Side-chain swaps in a minibinder against holo-[acyl-carrier-protein] synthase

The target is holo-[acyl-carrier-protein] synthase from Helicobacter, an enzyme that attaches a phosphopantetheine arm to acyl carrier protein. The site consists of beta strands and a loop, and a helical minibinder of 92 residues lies against it.

Target sequence: MIGIDIVSIARIEKCVKRFKMKFLERFLSPSEIVLCKDKSSSIAGFFALKEACSKALQVGIGKELSFLDIKISKSPKNAPLITLSKEKMDYFNIQSLSASISHDAGFAIAVVVVSSSNE

Starting binder: SEEEFLRRLKELARRAQALKKAGDEEGLEELEDEVQELMKEIARYVKGAPARRKARFFLKAYILILRSPPERDLEEILRELEKAFNEFIAEQ

Modelled complex:
């Protein structure tokens, strides 16, 4: 399964300017906000990543999967890592998750690849 | 096939430029969905490519197809798209 989402960095920047912490708190945990280091490009990347994850799992953000159920961290080489709780991993039959974020020309893209036992 | 995927990417680029020149915003939204569906098909075809390489190519293709200005030369867009696609496919 694969999910793709592309987000305008300028749009994210406008939201951050208008709603500040309220905007970030809708989809990022405190630790994830710190990881973004106040950069709109990073915030856009994390937003795209959580949207791409929900698309890869074929659900919308809602009752089955909230933004905060999707947990983002960084590897030692600064690559994005995603995971869910063990309960959600089992619910969606997830064996592995891989993710990448890229930025170019004012946009962020995220790609999430899900390996599932549900083949 | 790889040739078929490239032909489909180029067709989407031609349609995008025509829709931009016509100011057809609804057509462009629909085309964006078609681009993303084709990206998913390509991603399944090159299953072994890591997510990082897929993300780089798909962002390049997205920008070339959907975010090139309407006045940008179509042949330049098609050439850049073909180069990016061939580079992506050539990596194991």
């Amino acid at each position: 399964m694969i999910g793709i989402d592309i987000v305008s960095i300028a749009r994210i920047e406008k939201c951050v300017k208008r709603f500040k912490m309220k905007f970030l708190e809708r989809f990022l945990s405190p630790s994830e906000i710190v990881l973004c280091k106040d950069k709109s490009s990073s915030i856009a990347g994390f937003f795209a990543l959580k949207e791409a994850c929900s698309k890869a799992l074929q659900v919308g953000i809602g009752k089955e999967l909230s933004f905060l159920d999707i947990k983002i961290s960084k590897s030692p080489k600064n690559a994005p890592l995603i995971t869910l709780s063990k309960e959600k991993m089992d619910y969606f039959n997830i064996q592995s998750l891989s993710a990448s974020i890229s930025h170019d020309a004012g946009f962020a893209i995220a790609v999430v690849v899900v390996s599932s036992s549900n083949e | 096939s790889e040739e078929e995927f490239l032909r489909r990417l180029k067709e989407l680029a031609r349609r995008a430029q025509a829709l931009k020149k016509a100011g057809d915003e609804e057509g462009l939204e629909e085309l964006e969905d078609e681009v993303q569906e084709l990206m998913k098909e390509i991603a399944r075809y090159v299953k072994g490519a890591p997510a990082r390489r897929k993300a780089r190519f798909f962002l390049k293709a997205y920008i070339l197809i959907l975010r090139s200005p309407p006045e940008r030369d179509l042949e330049e867009i098609l050439r850049e798209l073909e180069k990016a696609f061939n580079e992506f496919i050539a990596e194991q």

All structures here are models, and the effects on binding are estimates that no experiment has tested. Each candidate makes one or more swaps in the binder and is compared with the baseline, the best design so far.

1. Problem: Binder L59, in helix 3, packs against target S102, H103, D104 and I109. What does L59→T do? Solution: The candidate is predicted to bind more weakly, and its position on the target is uncertain. Threonine is shorter and more polar, so it probably cannot fill the space leucine occupies.

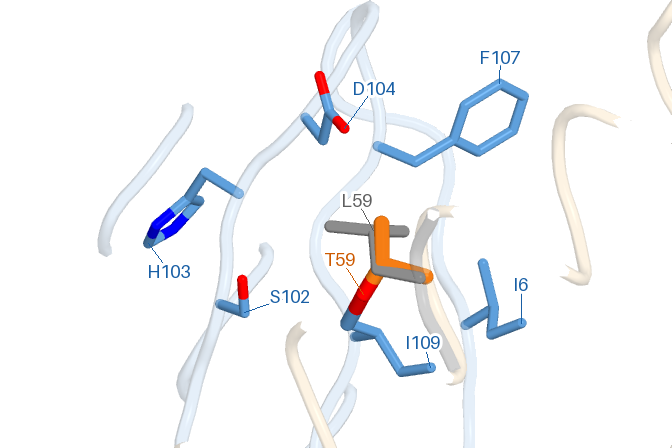
L59→T near target S102, H103, D104 and I109, with the old side chain gray, the new one orange and target residues blue. In every panel, a dashed line is a polar contact in that particular model; the text goes by what most predictions agree on, which may be fewer bonds.

2. Problem: Binder R67, also in helix 3, rests on target F107. How does R67→K compare? Solution: The score is about level, and the baseline stays. Lysine keeps the F107 contact, plausibly because it offers the ring a similarly long, positively charged side chain.

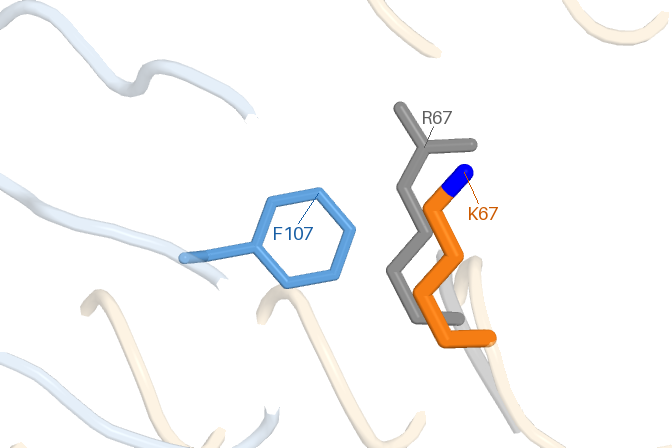
R67→K beside target F107.

3. Problem: What happens when L59→V replaces the leucine that meets target S102, H103, D104 and I109? Solution: The predicted effect is negative, with no reliable placement of the binder. Valine is nonpolar but shaped like threonine, which suggests that hydrophobicity is insufficient without leucine's reach and shape.

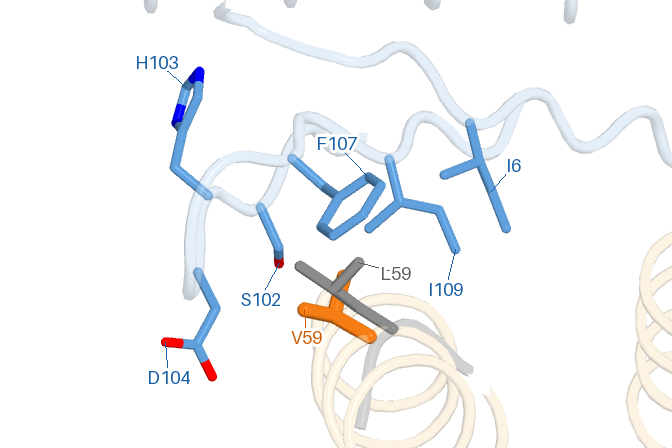
L59→V near target S102, H103, D104 and I109.

4. Problem: Binder A55, in helix 3, sits against target V111. What follows from A55→T? Solution: This is a much poorer predicted binder, and the model cannot settle on a pose. The helix may lie too close to the strand here to admit a branched side chain.

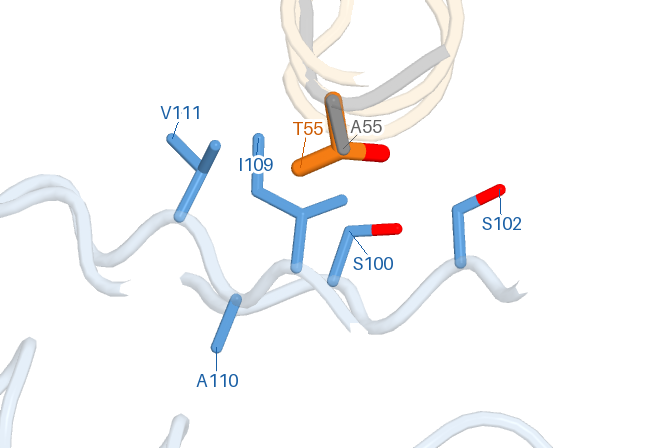
A55→T laid onto the baseline's pose, near target S100, S102, I109 and V111.

5. Problem: In helix 3, binder A51 grazes target S98, A99, S100, V111 and V113, while binder Y62 packs against target I6 and F107. How does A51→Y + Y62→L fare? Solution: It is far inferior by the score and lacks a dependable pose. A ring at 51 could crowd the strands, and losing the ring at 62 could loosen the packing, but the pair cannot separate these explanations.

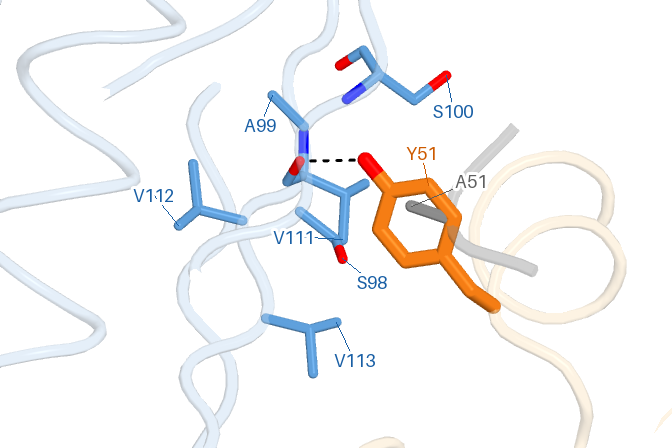
A51→Y near target S98, A99, S100, V111 and V113.

6. Problem: Binder R56 just reaches target S102, and binder F58 leans on target I4. What is the effect of R56→K + F58→L in helix 3? Solution: The candidate is predicted to bind much more tightly and becomes the baseline. K56 still brushes S102, L58 lightly touches target I4, I109 and V111, and binder M39 now packs against target I6. The smaller leucine may let the helices settle better, though neither swap is tested alone.

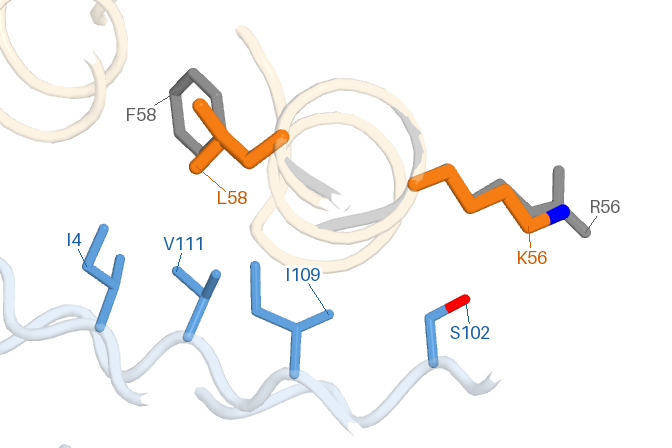
R56→K + F58→L with target I4, S102, I109 and V111.

7. Problem: Binder A55 still lies against target V111. What does A55→I bring? Solution: The predicted effect is strongly negative, and the pose is unresolved. Polar threonine and nonpolar isoleucine both do badly here, so added bulk or branching is the likely cause.

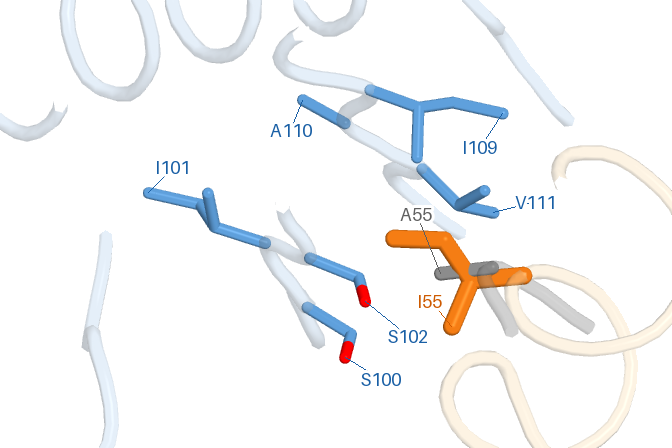
A55→I near target S100, S102, I109 and V111.

8. Problem: Binder R44, in helix 2, packs against target I2, and binder R67 against target F107. How does R44→F + R67→N perform? Solution: It is a poorer predicted binder. N67 stays on F107, but F44 makes no lasting contact with the target. Losing I2 may contribute, as may removing two positive charges.

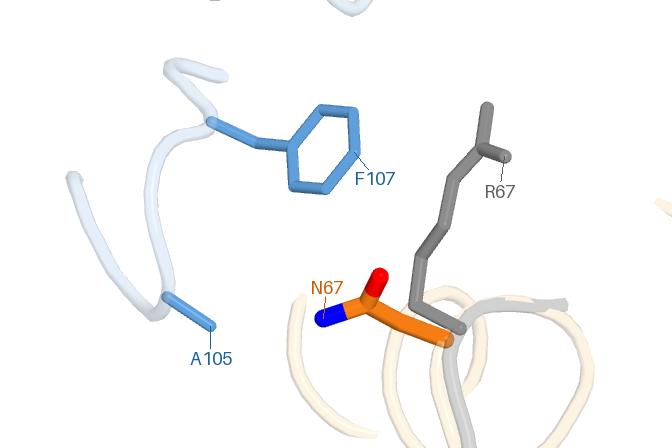
R67→N beside target A105 and F107.

9. Problem: Binder K40, in helix 2, skims target I2 and I4, while binder R67 lies on target F107. What comes of K40→E + R67→Y? Solution: Predicted binding is much weaker. Yet E40 packs against I4, Y67 keeps F107, and binder A43 gains contact with I2. These contacts do not explain the decline; the shift toward negative charge is one possibility.

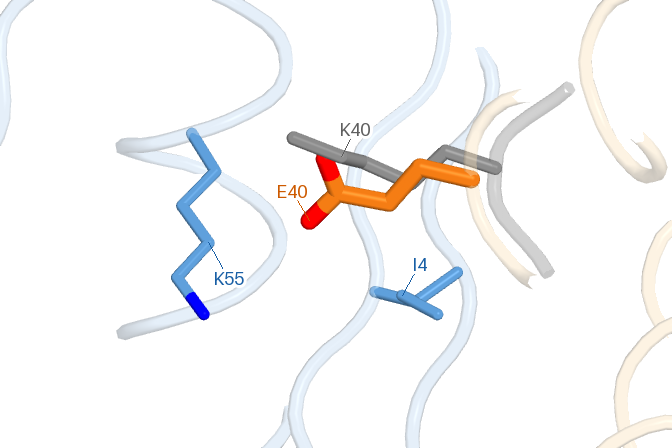
K40→E with target I4 and K55.

10. Problem: Binder A51 now packs against target A99 and V111, and binder I63 against target A105 and F107. What does A51→Y + I63→F do? Solution: The candidate is far inferior by the score, with no trustworthy pose. Tyrosine at 51 is common to this pair and candidate 5, which casts suspicion on it without clearing F63.

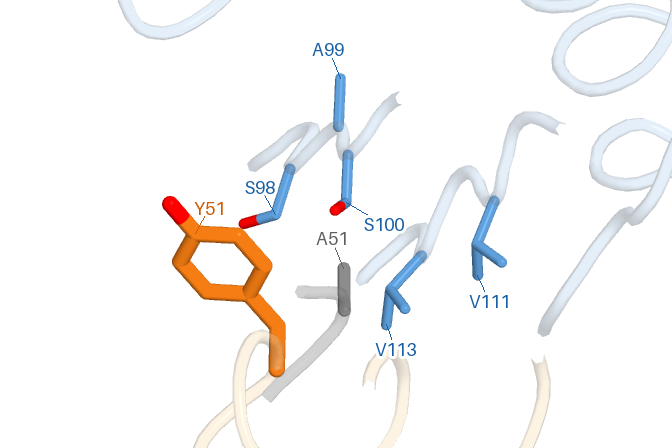
A51→Y near target S98, A99, S100, V111 and V113.

11. Problem: What does A51→F alone do where alanine meets target A99 and V111? Solution: It gives a much poorer predicted binder that the model cannot place with confidence. An aromatic ring is enough to cause the drop even without tyrosine's hydroxyl, perhaps because it is too long and rigid for the gap.

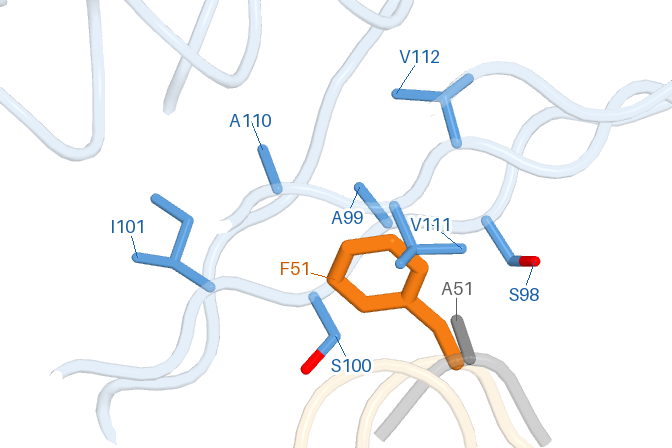
A51→F laid onto the baseline's pose, near target S98, A99, S100 and V111.

12. Problem: Binder L59 continues to cover target S102, H103, D104 and I109. How does L59→Q compare? Solution: The predicted effect is strongly negative, and no clear pose emerges. Glutamine has the length that threonine and valine lack, but ends in a polar amide. The position appears to need both reach and a nonpolar tip.

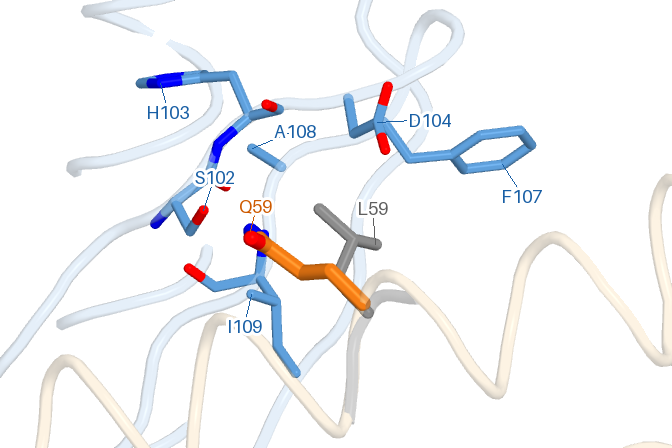
L59→Q laid onto the baseline's pose, near target S102, H103, D104 and I109.

13. Problem: Binder M39, in helix 2, packs against target I4 and I6, and binder A51 against target A99 and V111. What results from M39→F + A51→I? Solution: The candidate is predicted to bind more tightly and is the new baseline. I51 spreads over target S98, A99, S100, V111, V112 and V113, F39 only brushes I4 and I6, and binder L59 picks up target F107. Isoleucine may fill a space too small for a ring, although the credit cannot be divided between the swaps.

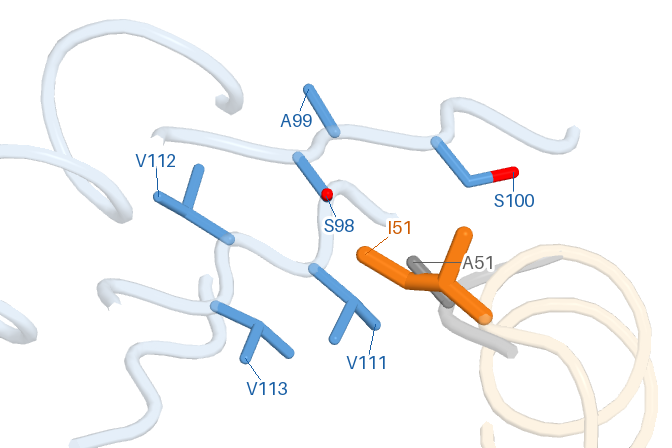
A51→I with target S98, A99, S100, V111, V112 and V113.

14. Problem: Binder K56 grazes target S102, and binder I63 rests on target D104 and A105. What does K56→L + I63→L change? Solution: This one is inferior by the score. L56 still grazes S102, and L63 adds target F107 to D104 and A105, while binder L59 loses F107. The new leucine at 63 may displace a useful contact, or the lysine's charge may be missed.

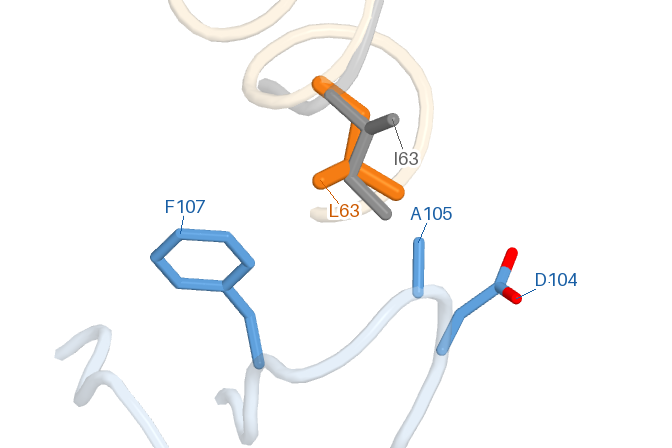
I63→L with target D104, A105 and F107.

15. Problem: Binder Q36, in helix 2, lightly touches target I4 and K55. What is the effect of Q36→I? Solution: The result is a better predicted binder, and the swap joins the baseline. I36 makes light contact with target I4 and I6. A nonpolar side chain probably suits these isoleucines better than an amide does, though the contacts remain faint.

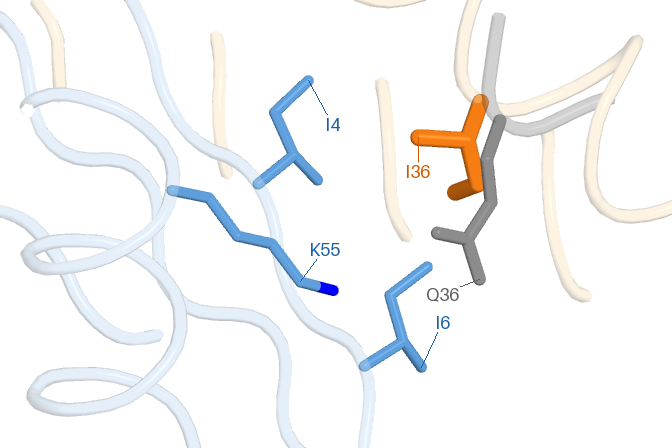
Q36→I with target I4, I6 and K55.

16. Problem: Binder A43, in helix 2, barely reaches target I2, and binder R67 packs against target F107. How does A43→G + R67→E fare? Solution: It is predicted to bind more weakly, so the baseline stands. E67 keeps F107 and binder A55 regains target V111, but G43 has no steady target contact and binder R44 loses I2. Glycine may destabilize the helix, or the reversed charge at 67 may be unfavorable.

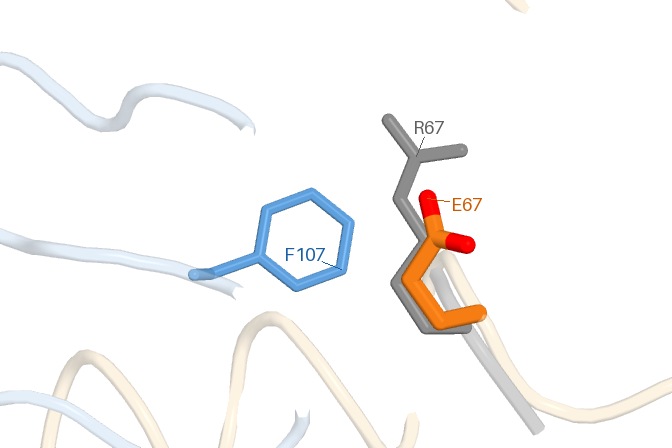
R67→E beside target F107.

The best design overall is candidate 15, carrying Q36→I + M39→F + A51→I + R56→K + F58→L. It is far superior to the start by the score, and its interface is modeled with confidence.

Final binder: SEEEFLRRLKELARRAQALKKAGDEEGLEELEDEVIELFKEIARYVKGAPIRRKAKFLLKAYILILRSPPERDLEEILRELEKAFNEFIAEQ

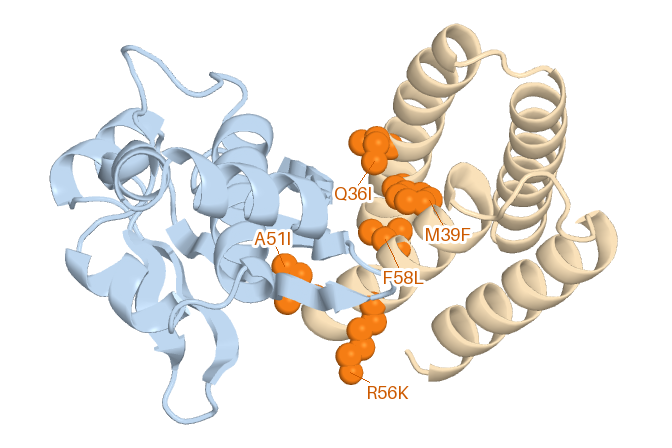
The final complex, with the target pale blue, the binder pale orange and the side chains that differ from the start as orange spheres.

The predictions favor a binder that covers these strands with closely fitted, mostly nonpolar side chains. Binder helix 3 carries most of the interface. I51 lies across target S98, A99, S100, V111 and V113, and L59 across target S102, H103, D104, F107 and I109. Binder Y62 meets target I6 and F107, I63 meets D104 and A105, and R67 meets F107. From helix 2, K40 and R44 pack against target I4 and I2.

The clearest predicted preferences are leucine at binder position 59, a small alanine at 55 and isoleucine over glutamine at 36, with arginine or lysine equally acceptable at 67. Isoleucine at 51 with phenylalanine at 39, and lysine at 56 with leucine at 58, are favored as pairs. Y62 and I63 seem worth keeping, though neither is swapped alone.

The models argue against aromatic rings at 51, branched side chains at 55, and shorter or polar replacements at 59. They also suggest keeping the positive charges at 40, 44, 56 and 67, since every candidate that removes any of them scores lower, although each of those candidates contains two swaps.